# Editing a nanobody against a bacterial DUF4145 protein

The surface that this nanobody covered on its target, a bacterial DUF4145 domain-containing protein, was built mostly from helices, with short loops alongside. It mixed aromatic and aliphatic side chains with exposed charged ones.

Target sequence: MELHEVYASLEKDLLNQSEIELVLLKGHLILEQAINQHLLRYIDHEKNLDSLSLMFAKKVDLLNALEGSKPNVWQEYTPYIKRINKIRNKLAHQLNFDDYHDELKSWACDVIGYTPKTLNSHTTYRNTVAKAFCFLVGFLLGVCEARKEAAGI

Starting nanobody sequence: QVQLVESGGGLVQAGDSLRLSCAASGRTYGIFASAWFRQAPGKEREFVAAILGRRGRTYYADSVRGRFTISKDNAKNTVNLRMNSLKSEDTAIYYCAAGNTDDDYYRSQPNKYQYWGQGTQVTVSS

Computed backbone of the complex, before any changes:
Amino acid sequence: MELHEVYASLEKDLLNQSEIELVLLKGHLILEQAINQHLLRYIDHEKNLDSLSLMFAKKVDLLNALEGSKPNVWQEYTPYIKRINKIRNKLAHQLNFDDYHDELKSWACDVIGYTPKTLNSHTTYRNTVAKAFCFLVGFLLGVCEARKEAAGI
Amino acid sequence: QVQLVESGGGLVQAGDSLRLSCAASGRTYGIFASAWFRQAPGKEREFVAAILGRRGRTYYADSVRGRFTISKDNAKNTVNLRMNSLKSEDTAIYYCAAGNTDDDYYRSQPNKYQYWGQGTQVTVSS
């Protein structure tokens, strides 16, 4: 999947979702695609990346090892990426995880850097979560583009 | 596509204060660095201030440190420059700039900012 296709997925597949669970699950998938784009700066082909069978968390650890020593703020965003992965895993694997809404709201507000006044309304809650995913995906893709330009590729 | 629109420029007297605002619209979720540059007639564009990253790390040119304050409003997608104790040498066209990397090393380099506003004139009379 190319960089512009990941941006298009935000517009097509995420921002049109009205259900919170779908925003979370699709947002997490698109976030993984943005991480994959970064890892493909180091790995020649997508099939080679896929053959490693890395879980999301391991992809994040690998990318942090490759990028975390560079003079940037990558390490500032890694905790938020790991937090949303934990929330998604709890939802996917724990039938009794009924309080994910509070964790998800808290995560989204921490990512976007403010708390909307009407956060408890369904529309504002959904929009805040989607915006948080857009921020993280936008960060990953923006750094990926800048690093490709610096390398001449 | 991202568009940046500056506002708040004008004619003021030395010692006055002025607030510039930069509103971003479009695909703004790829912006992680914002800066102000300025250009006086016959001179090269010079760095004024930058605000980088989600937490808003700020940097200033030596000539404005202590007098100017850069800030951002994530809810409104705006970046502001409050300019206090203005001097005649602050007269310039002020440009808002935005980029997709928040690398502190490149904060003062114009070529690291992908998006630019049209500029707003600030004139300081003595």

All structures and effects described here came from computation, with none measured in an experiment. Residues are numbered sequentially along each chain, without an antibody numbering scheme. Each mutant was made from, and compared with, the current lead, meaning the best design up to that point.

## 1. Binder positions 55 and 102

With proline in place of Arg55 and lysine in place of Asp102, one would expect this mutant to bind more weakly than the starting design. Arg55, in CDR2, had rested against the target's Glu76 and hydrogen-bonded to it through its backbone. Asp102, in CDR3, had lain against the target's Val73 and Phe139.

The mutant could not be placed reliably. Proline lacks a backbone NH and lysine reversed a charge, so either might have been responsible. Both edits were dropped.

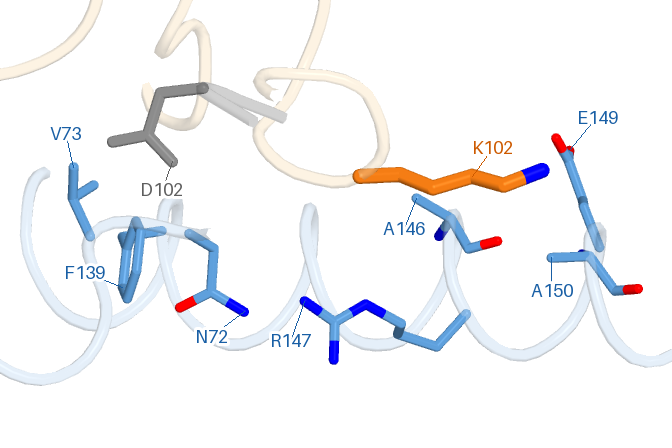
Lysine in place of Asp102, overlaid on the earlier pose near target Val73, Phe139 and Arg147, with the old side chain gray, the new one orange and target residues blue. Dashes in these pictures mark polar contacts in a single prediction; the discussion ignores those that don't recur across predictions.

## 2. Binder positions 32 and 54

Histidine in place of Phe32, together with tyrosine in place of Arg54, left predicted binding about where it was. In CDR1, histidine kept the phenylalanine's contact with the target's Gly138 and Phe139 and added a hydrogen bond to the Phe139 backbone.

In CDR2, tyrosine lay against the target's Tyr77, Tyr80 and Val111, as arginine had. It lost the hydrogen bond to Tyr80 but gained backbone-mediated ones with Glu76 and Val111. The separate effects of the edits were unknown, and neither was kept.

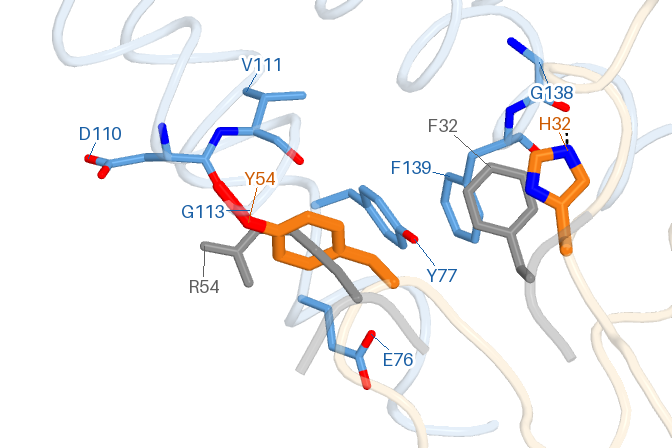
Tyrosine in place of Arg54 and histidine in place of Phe32, with target Glu76, Tyr77, Val111, Gly138 and Phe139.

## 3. Binder position 32

After tyrosine was put in place of Phe32, the nanobody likely bound as before. The ring stayed against the target's Phe139 and exchanged Gly138 for Val73. Its added hydroxyl found no hydrogen-bond partner on the target, which may explain the lack of gain. The current lead was unchanged.

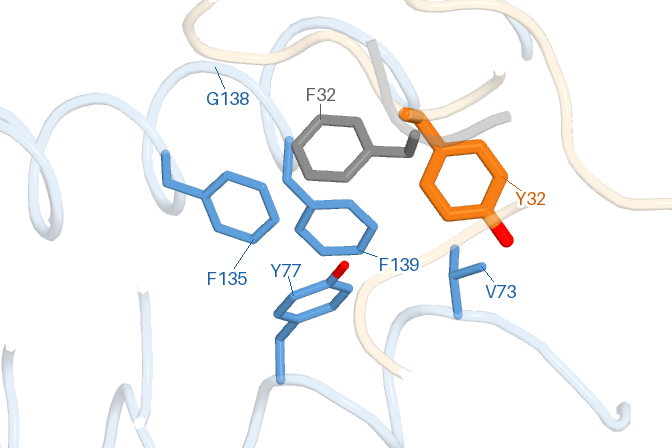
Tyrosine in place of Phe32, with target Val73, Gly138 and Phe139.

## 4. Binder position 54

Introducing isoleucine in place of Arg54 gave a predicted improvement in binding. Isoleucine kept the packing against the target's Tyr77 and Tyr80, and its backbone hydrogen-bonded to Glu76 as well as Tyr77. Arginine's contact with Val111 and its hydrogen bonds to Tyr80 and the Asp110 backbone were lost.

The contacts alone did not explain the gain. Perhaps a compact hydrophobic group settled against the target's rings more easily than a long charged chain or a bulky tyrosine. This mutant became the current lead.

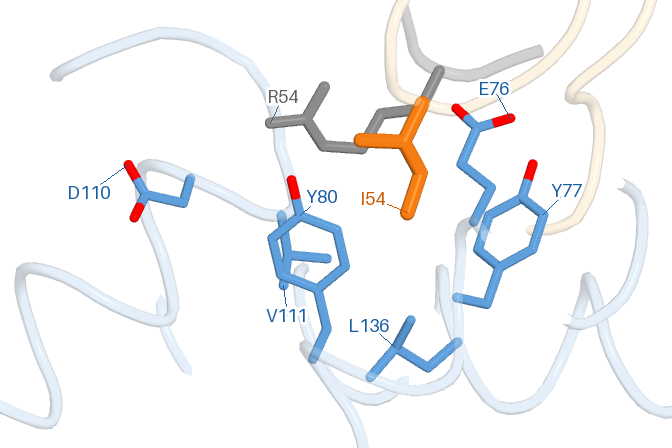
Isoleucine in place of Arg54, with target Glu76, Tyr77, Tyr80 and Val111.

## 5. Binder position 29

With alanine in place of Tyr29, one would expect far weaker binding than with the current lead. This CDR1 tyrosine had nestled against the target's Leu10, Cys134 and Phe135 while hydrogen-bonding to Glu11. A methyl group could supply neither the broad surface nor the polar tip, which probably explains why no dependable pose emerged. Tyr29 stayed.

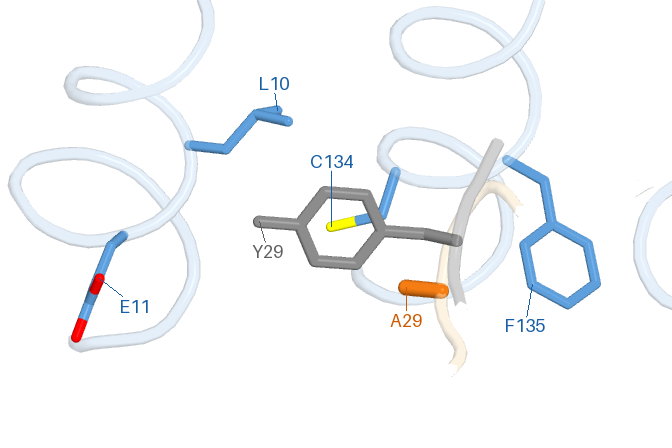
Alanine in place of Tyr29, with target Leu10, Glu11, Cys134 and Phe135.

## 6. Binder position 32

For glutamine in place of Phe32, predicted binding stayed put. In the current lead, phenylalanine sat against the target's Tyr77, Phe135 and Phe139. Glutamine kept the packing on Phe139 and made hydrogen bonds to Tyr77 and the Phe135 backbone. These polar contacts seemed to offset the lost ring without surpassing it, and the edit was set aside.

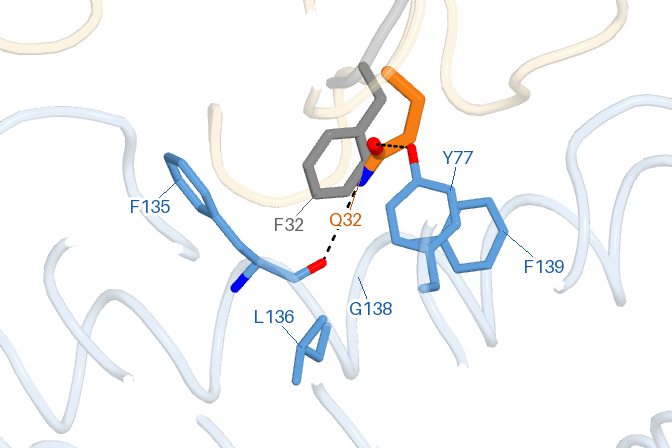
Glutamine in place of Phe32, with target Tyr77, Phe135 and Phe139.

## 7. Binder positions 53 and 100

With aspartate in place of Gly53 and serine in place of Asn100, the nanobody likely bound far more loosely. Gly53, in CDR2, had only grazed the target's Glu76 and Tyr77, while Asn100, in CDR3, had rested on the target's Gly142.

The mutant's position on the target was uncertain. Aspartate may have crowded the loop or repelled Glu76, and serine may have been too short, but the effects could not be separated. Both edits were discarded.

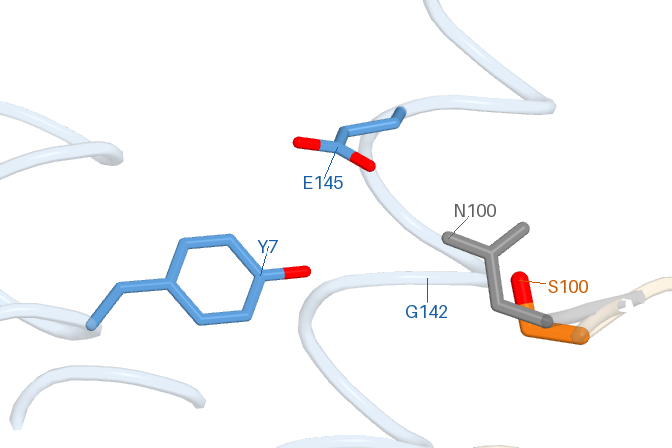
Serine in place of Asn100, with target Tyr7, Gly142 and Glu145.

## 8. Binder position 27

Introducing phenylalanine in place of Arg27 brought no real shift in predicted binding. This CDR1 arginine had formed a salt bridge with the target's Glu11, whereas phenylalanine made no lasting contact. The bridge apparently contributed little, as is common for charge pairs exposed to water. The current lead kept arginine.

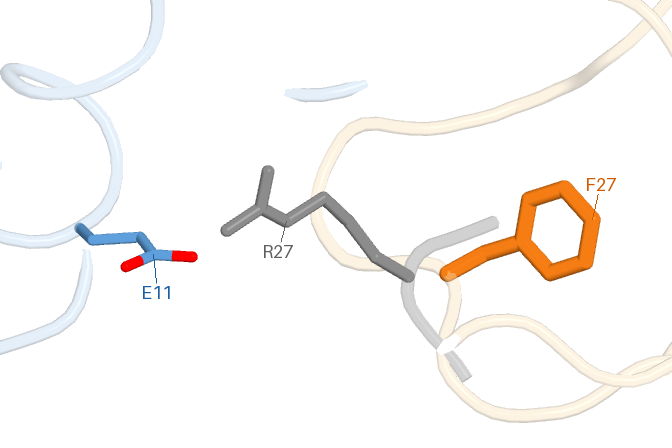
Phenylalanine in place of Arg27, with target Glu11.

## 9. Binder position 100

One would expect the mutant with aspartate in place of Asn100 to bind far more weakly than the current lead. Asparagine had lain against the target's Gly142, but the mutant could not be positioned with confidence. Because these side chains are nearly the same shape, charge was the likely cause: aspartate would have brought a carboxylate near the target's Glu145. The edit was dropped.

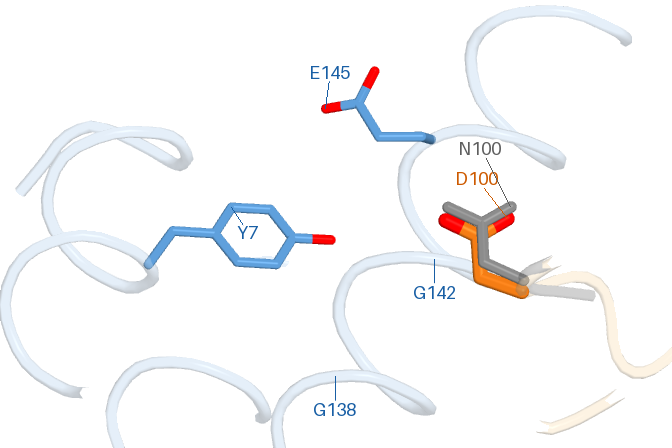
Aspartate in place of Asn100, with target Gly138, Gly142 and Glu145.

## 10. Binder position 32

With histidine in place of Phe32, this time as the only edit, predicted binding went up. Histidine preserved the packing against the target's Tyr77, Phe135 and Phe139, and added hydrogen bonds to Tyr77 and the backbones of Phe135 and Phe139. It seemed to combine the flat ring of phenylalanine with the polarity of glutamine.

Elsewhere, the binder's Ile54 gained packing against the target's Glu76, Val111 and Phe135, while the binder's Asp102 lost a hydrogen bond to Tyr77. Histidine had brought no gain alongside Tyr54 in mutant 2, so its value may have depended on position 54. This mutant became the current lead.

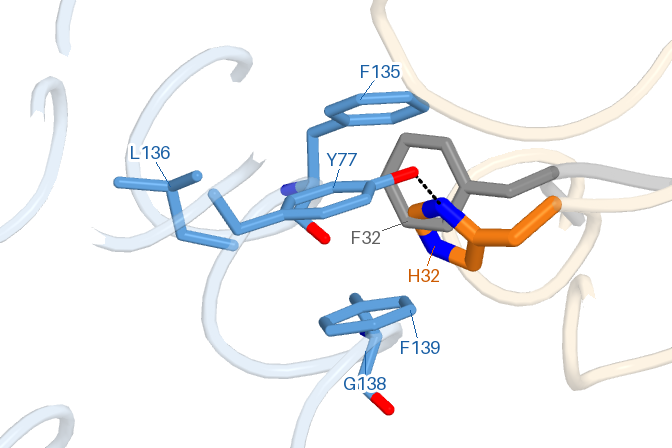
Histidine in place of Phe32, with target Tyr77, Phe135 and Phe139.

## 11. Binder position 55

After serine was put in place of Arg55, the nanobody likely bound far more loosely. Arginine had packed against the target's Glu76, and the mutant had no trustworthy pose. That modest contact did not fully explain so large a drop, though a long, positive side chain may have mattered beside the acidic residue. Arg55 was retained.

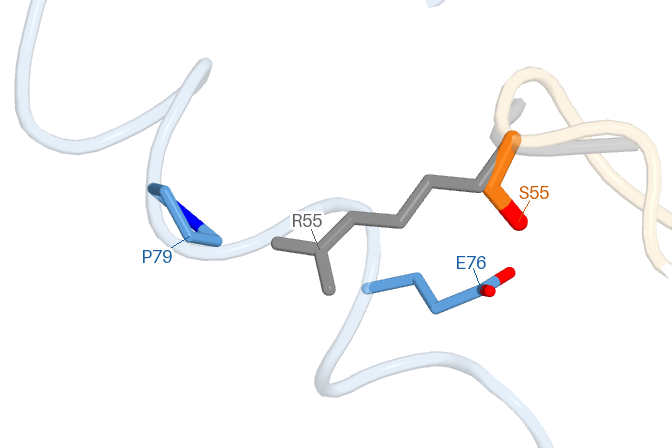
Serine in place of Arg55, overlaid on the earlier pose near target Glu76 and Pro79.

## 12. Binder positions 100 and 103

Introducing arginine in place of Asn100 and glycine in place of Asp103 yielded an improvement in modelled binding. Asparagine had touched the target's Gly142 and by now also hydrogen-bonded to Glu145. Arginine stretched across Gly142, Glu145 and Ala146 and formed salt bridges with Glu145 and Glu149.

Further along CDR3, Asp103 had only brushed the target's Pro71, and glycine lightly touched Asn72, Val73 and Arg147 too. The binder's Thr101 gained packing on the target's Phe139, and the backbone of its Asp102 hydrogen-bonded to the target's Arg147. Charge pairing and a more flexible loop could each have helped, so neither edit earned sole credit. Both passed into the current lead.

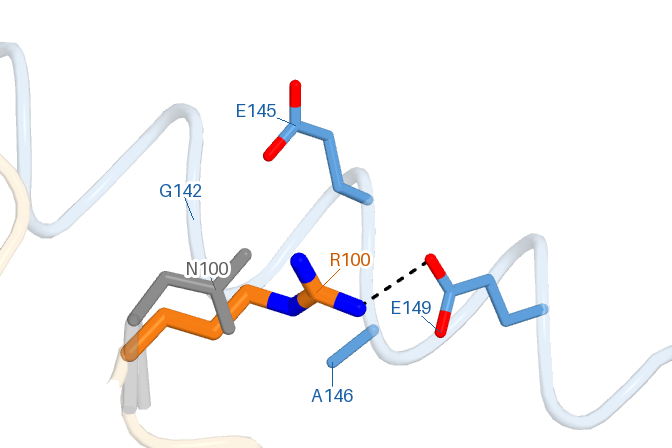
Arginine in place of Asn100, with target Gly142, Glu145, Ala146 and Glu149.

## 13. Binder position 52

With phenylalanine in place of Leu52, one would expect binding about as tight as the current lead's. Both side chains at this CDR2 position only skimmed the target's Glu76, so the larger ring apparently had little to grip. The binder's Asp102 gained packing on the target's Val143 and Arg147 and a salt bridge with the latter, while its Thr101 lost contact with Phe139. The edit was not kept.

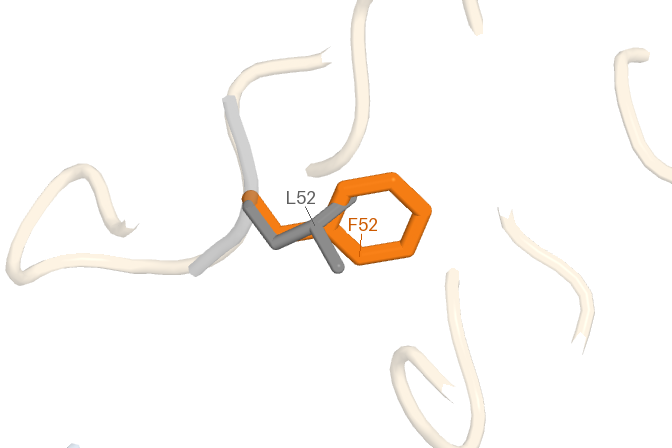
Phenylalanine in place of Leu52, with no target residue near enough to be drawn.

## 14. Binder position 55

For lysine in place of Arg55, predicted binding held steady. Lysine kept the packing on the target's Glu76 and also reached Tyr80, lying against it and forming a hydrogen bond. Set beside the serine and proline mutants, this suggested that length and positive charge mattered more than arginine itself. The current lead was unchanged.

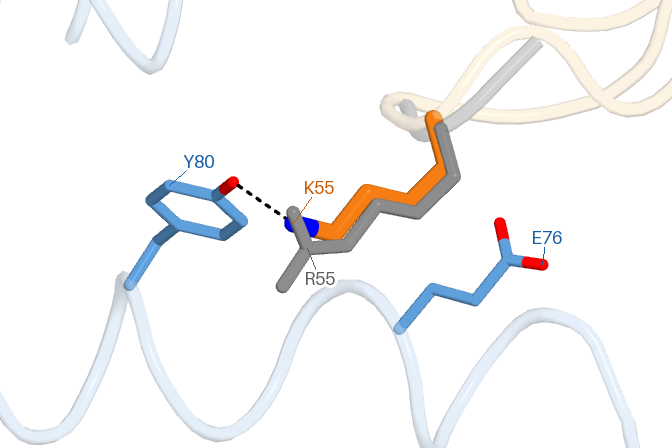
Lysine in place of Arg55, with target Glu76 and Tyr80.

## 15. Binder position 104

After glutamate was put in place of Asp104, the nanobody likely bound much as before. This CDR3 aspartate had no persistent contact with the target, and the longer glutamate only just reached the target's Val73. Keeping the same charge at the fringe of the interface seemed to change little, and aspartate stayed.

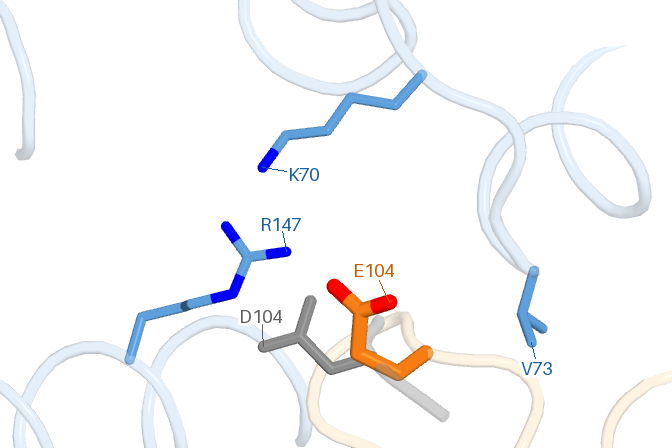
Glutamate in place of Asp104, with target Lys70, Val73 and Arg147.

## 16. Binder position 105

Introducing lysine in place of Tyr105 produced no clear shift in predicted binding. This CDR3 tyrosine had lain against the target's Pro71 and Asn72 and hydrogen-bonded to the Asn72 backbone, while lysine held no stable contact. Meanwhile, the binder's Asp102 traded its backbone hydrogen bond to the target's Arg147 for a salt bridge. Either that compensated or the tyrosine had contributed little. The edit was left out.

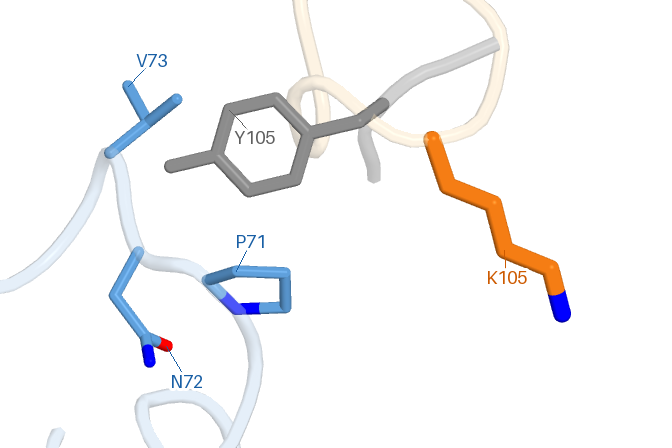
Lysine in place of Tyr105, with target Pro71, Asn72 and Val73.

## 17. Binder positions 29 and 53

With glycine in place of Tyr29 and proline in place of Gly53, one would expect far weaker binding than with the current lead. Tyr29 had packed against the target's Tyr7, Leu10 and Cys134 and hydrogen-bonded to Glu11, while Gly53 had sat lightly beside the target's Glu76 and Tyr77.

No convincing pose was found. Judging by mutant 5, losing the tyrosine could have been enough, although proline may also have strained CDR2. Neither edit was kept.

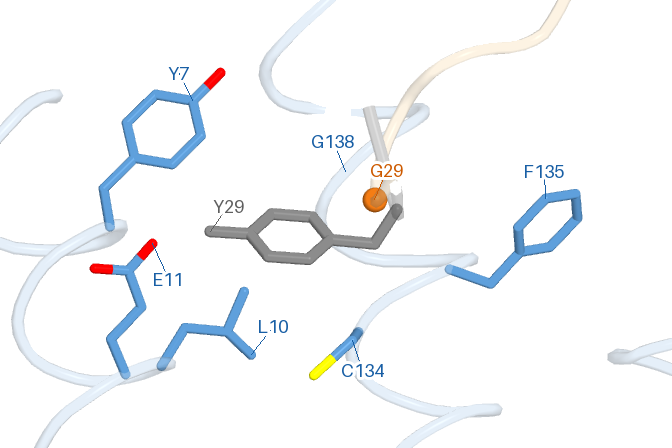
Glycine in place of Tyr29, overlaid on the earlier pose near target Tyr7, Leu10, Glu11 and Cys134.

## What the predictions favored

The best design was mutant 12, with histidine in place of Phe32, isoleucine in place of Arg54, arginine in place of Asn100 and glycine in place of Asp103. Its interface was modelled with confidence, and it was predicted to bind far better than the starting nanobody.

Final nanobody sequence: QVQLVESGGGLVQAGDSLRLSCAASGRTYGIHASAWFRQAPGKEREFVAAILGIRGRTYYADSVRGRFTISKDNAKNTVNLRMNSLKSEDTAIYYCAAGRTDGDYYRSQPNKYQYWGQGTQVTVSS

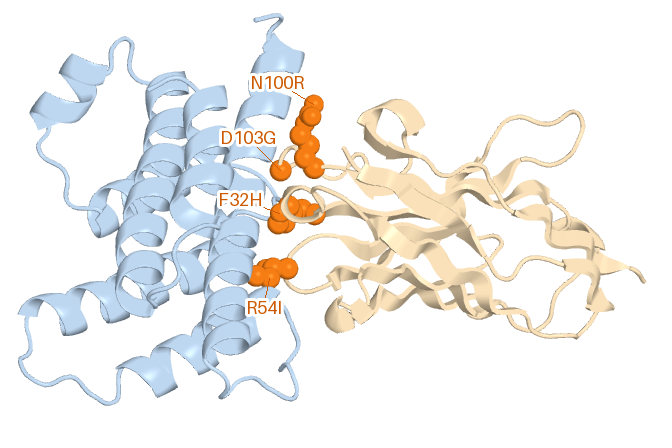
The whole final complex, with the target pale blue, the binder pale orange and side chains that differ from the start as orange spheres.

In CDR1, the predictions favored tyrosine at position 29, to cover the target's Tyr7, Leu10 and Cys134 and hydrogen-bond to Glu11. At position 32, among the target's Tyr77, Phe135 and Phe139, they favored a small polar ring, at least when paired with Ile54.

In CDR2, they favored a compact hydrophobic side chain at position 54, against the target's Tyr77 and Tyr80, and a long, positive one at 55, beside the target's Glu76. In CDR3, they favored arginine at position 100, facing the target's Glu145 and Glu149, though it was tested only together with glycine at 103. The edits tried at binder positions 27, 52, 104 and 105 made little predicted difference.

The predictions argued against stripping the ring from binder position 29, shortening the side chain at 55 to serine, or putting negative charge at 100. They also advised caution in replacing the binder's Gly53, although it was only ever changed alongside another edit.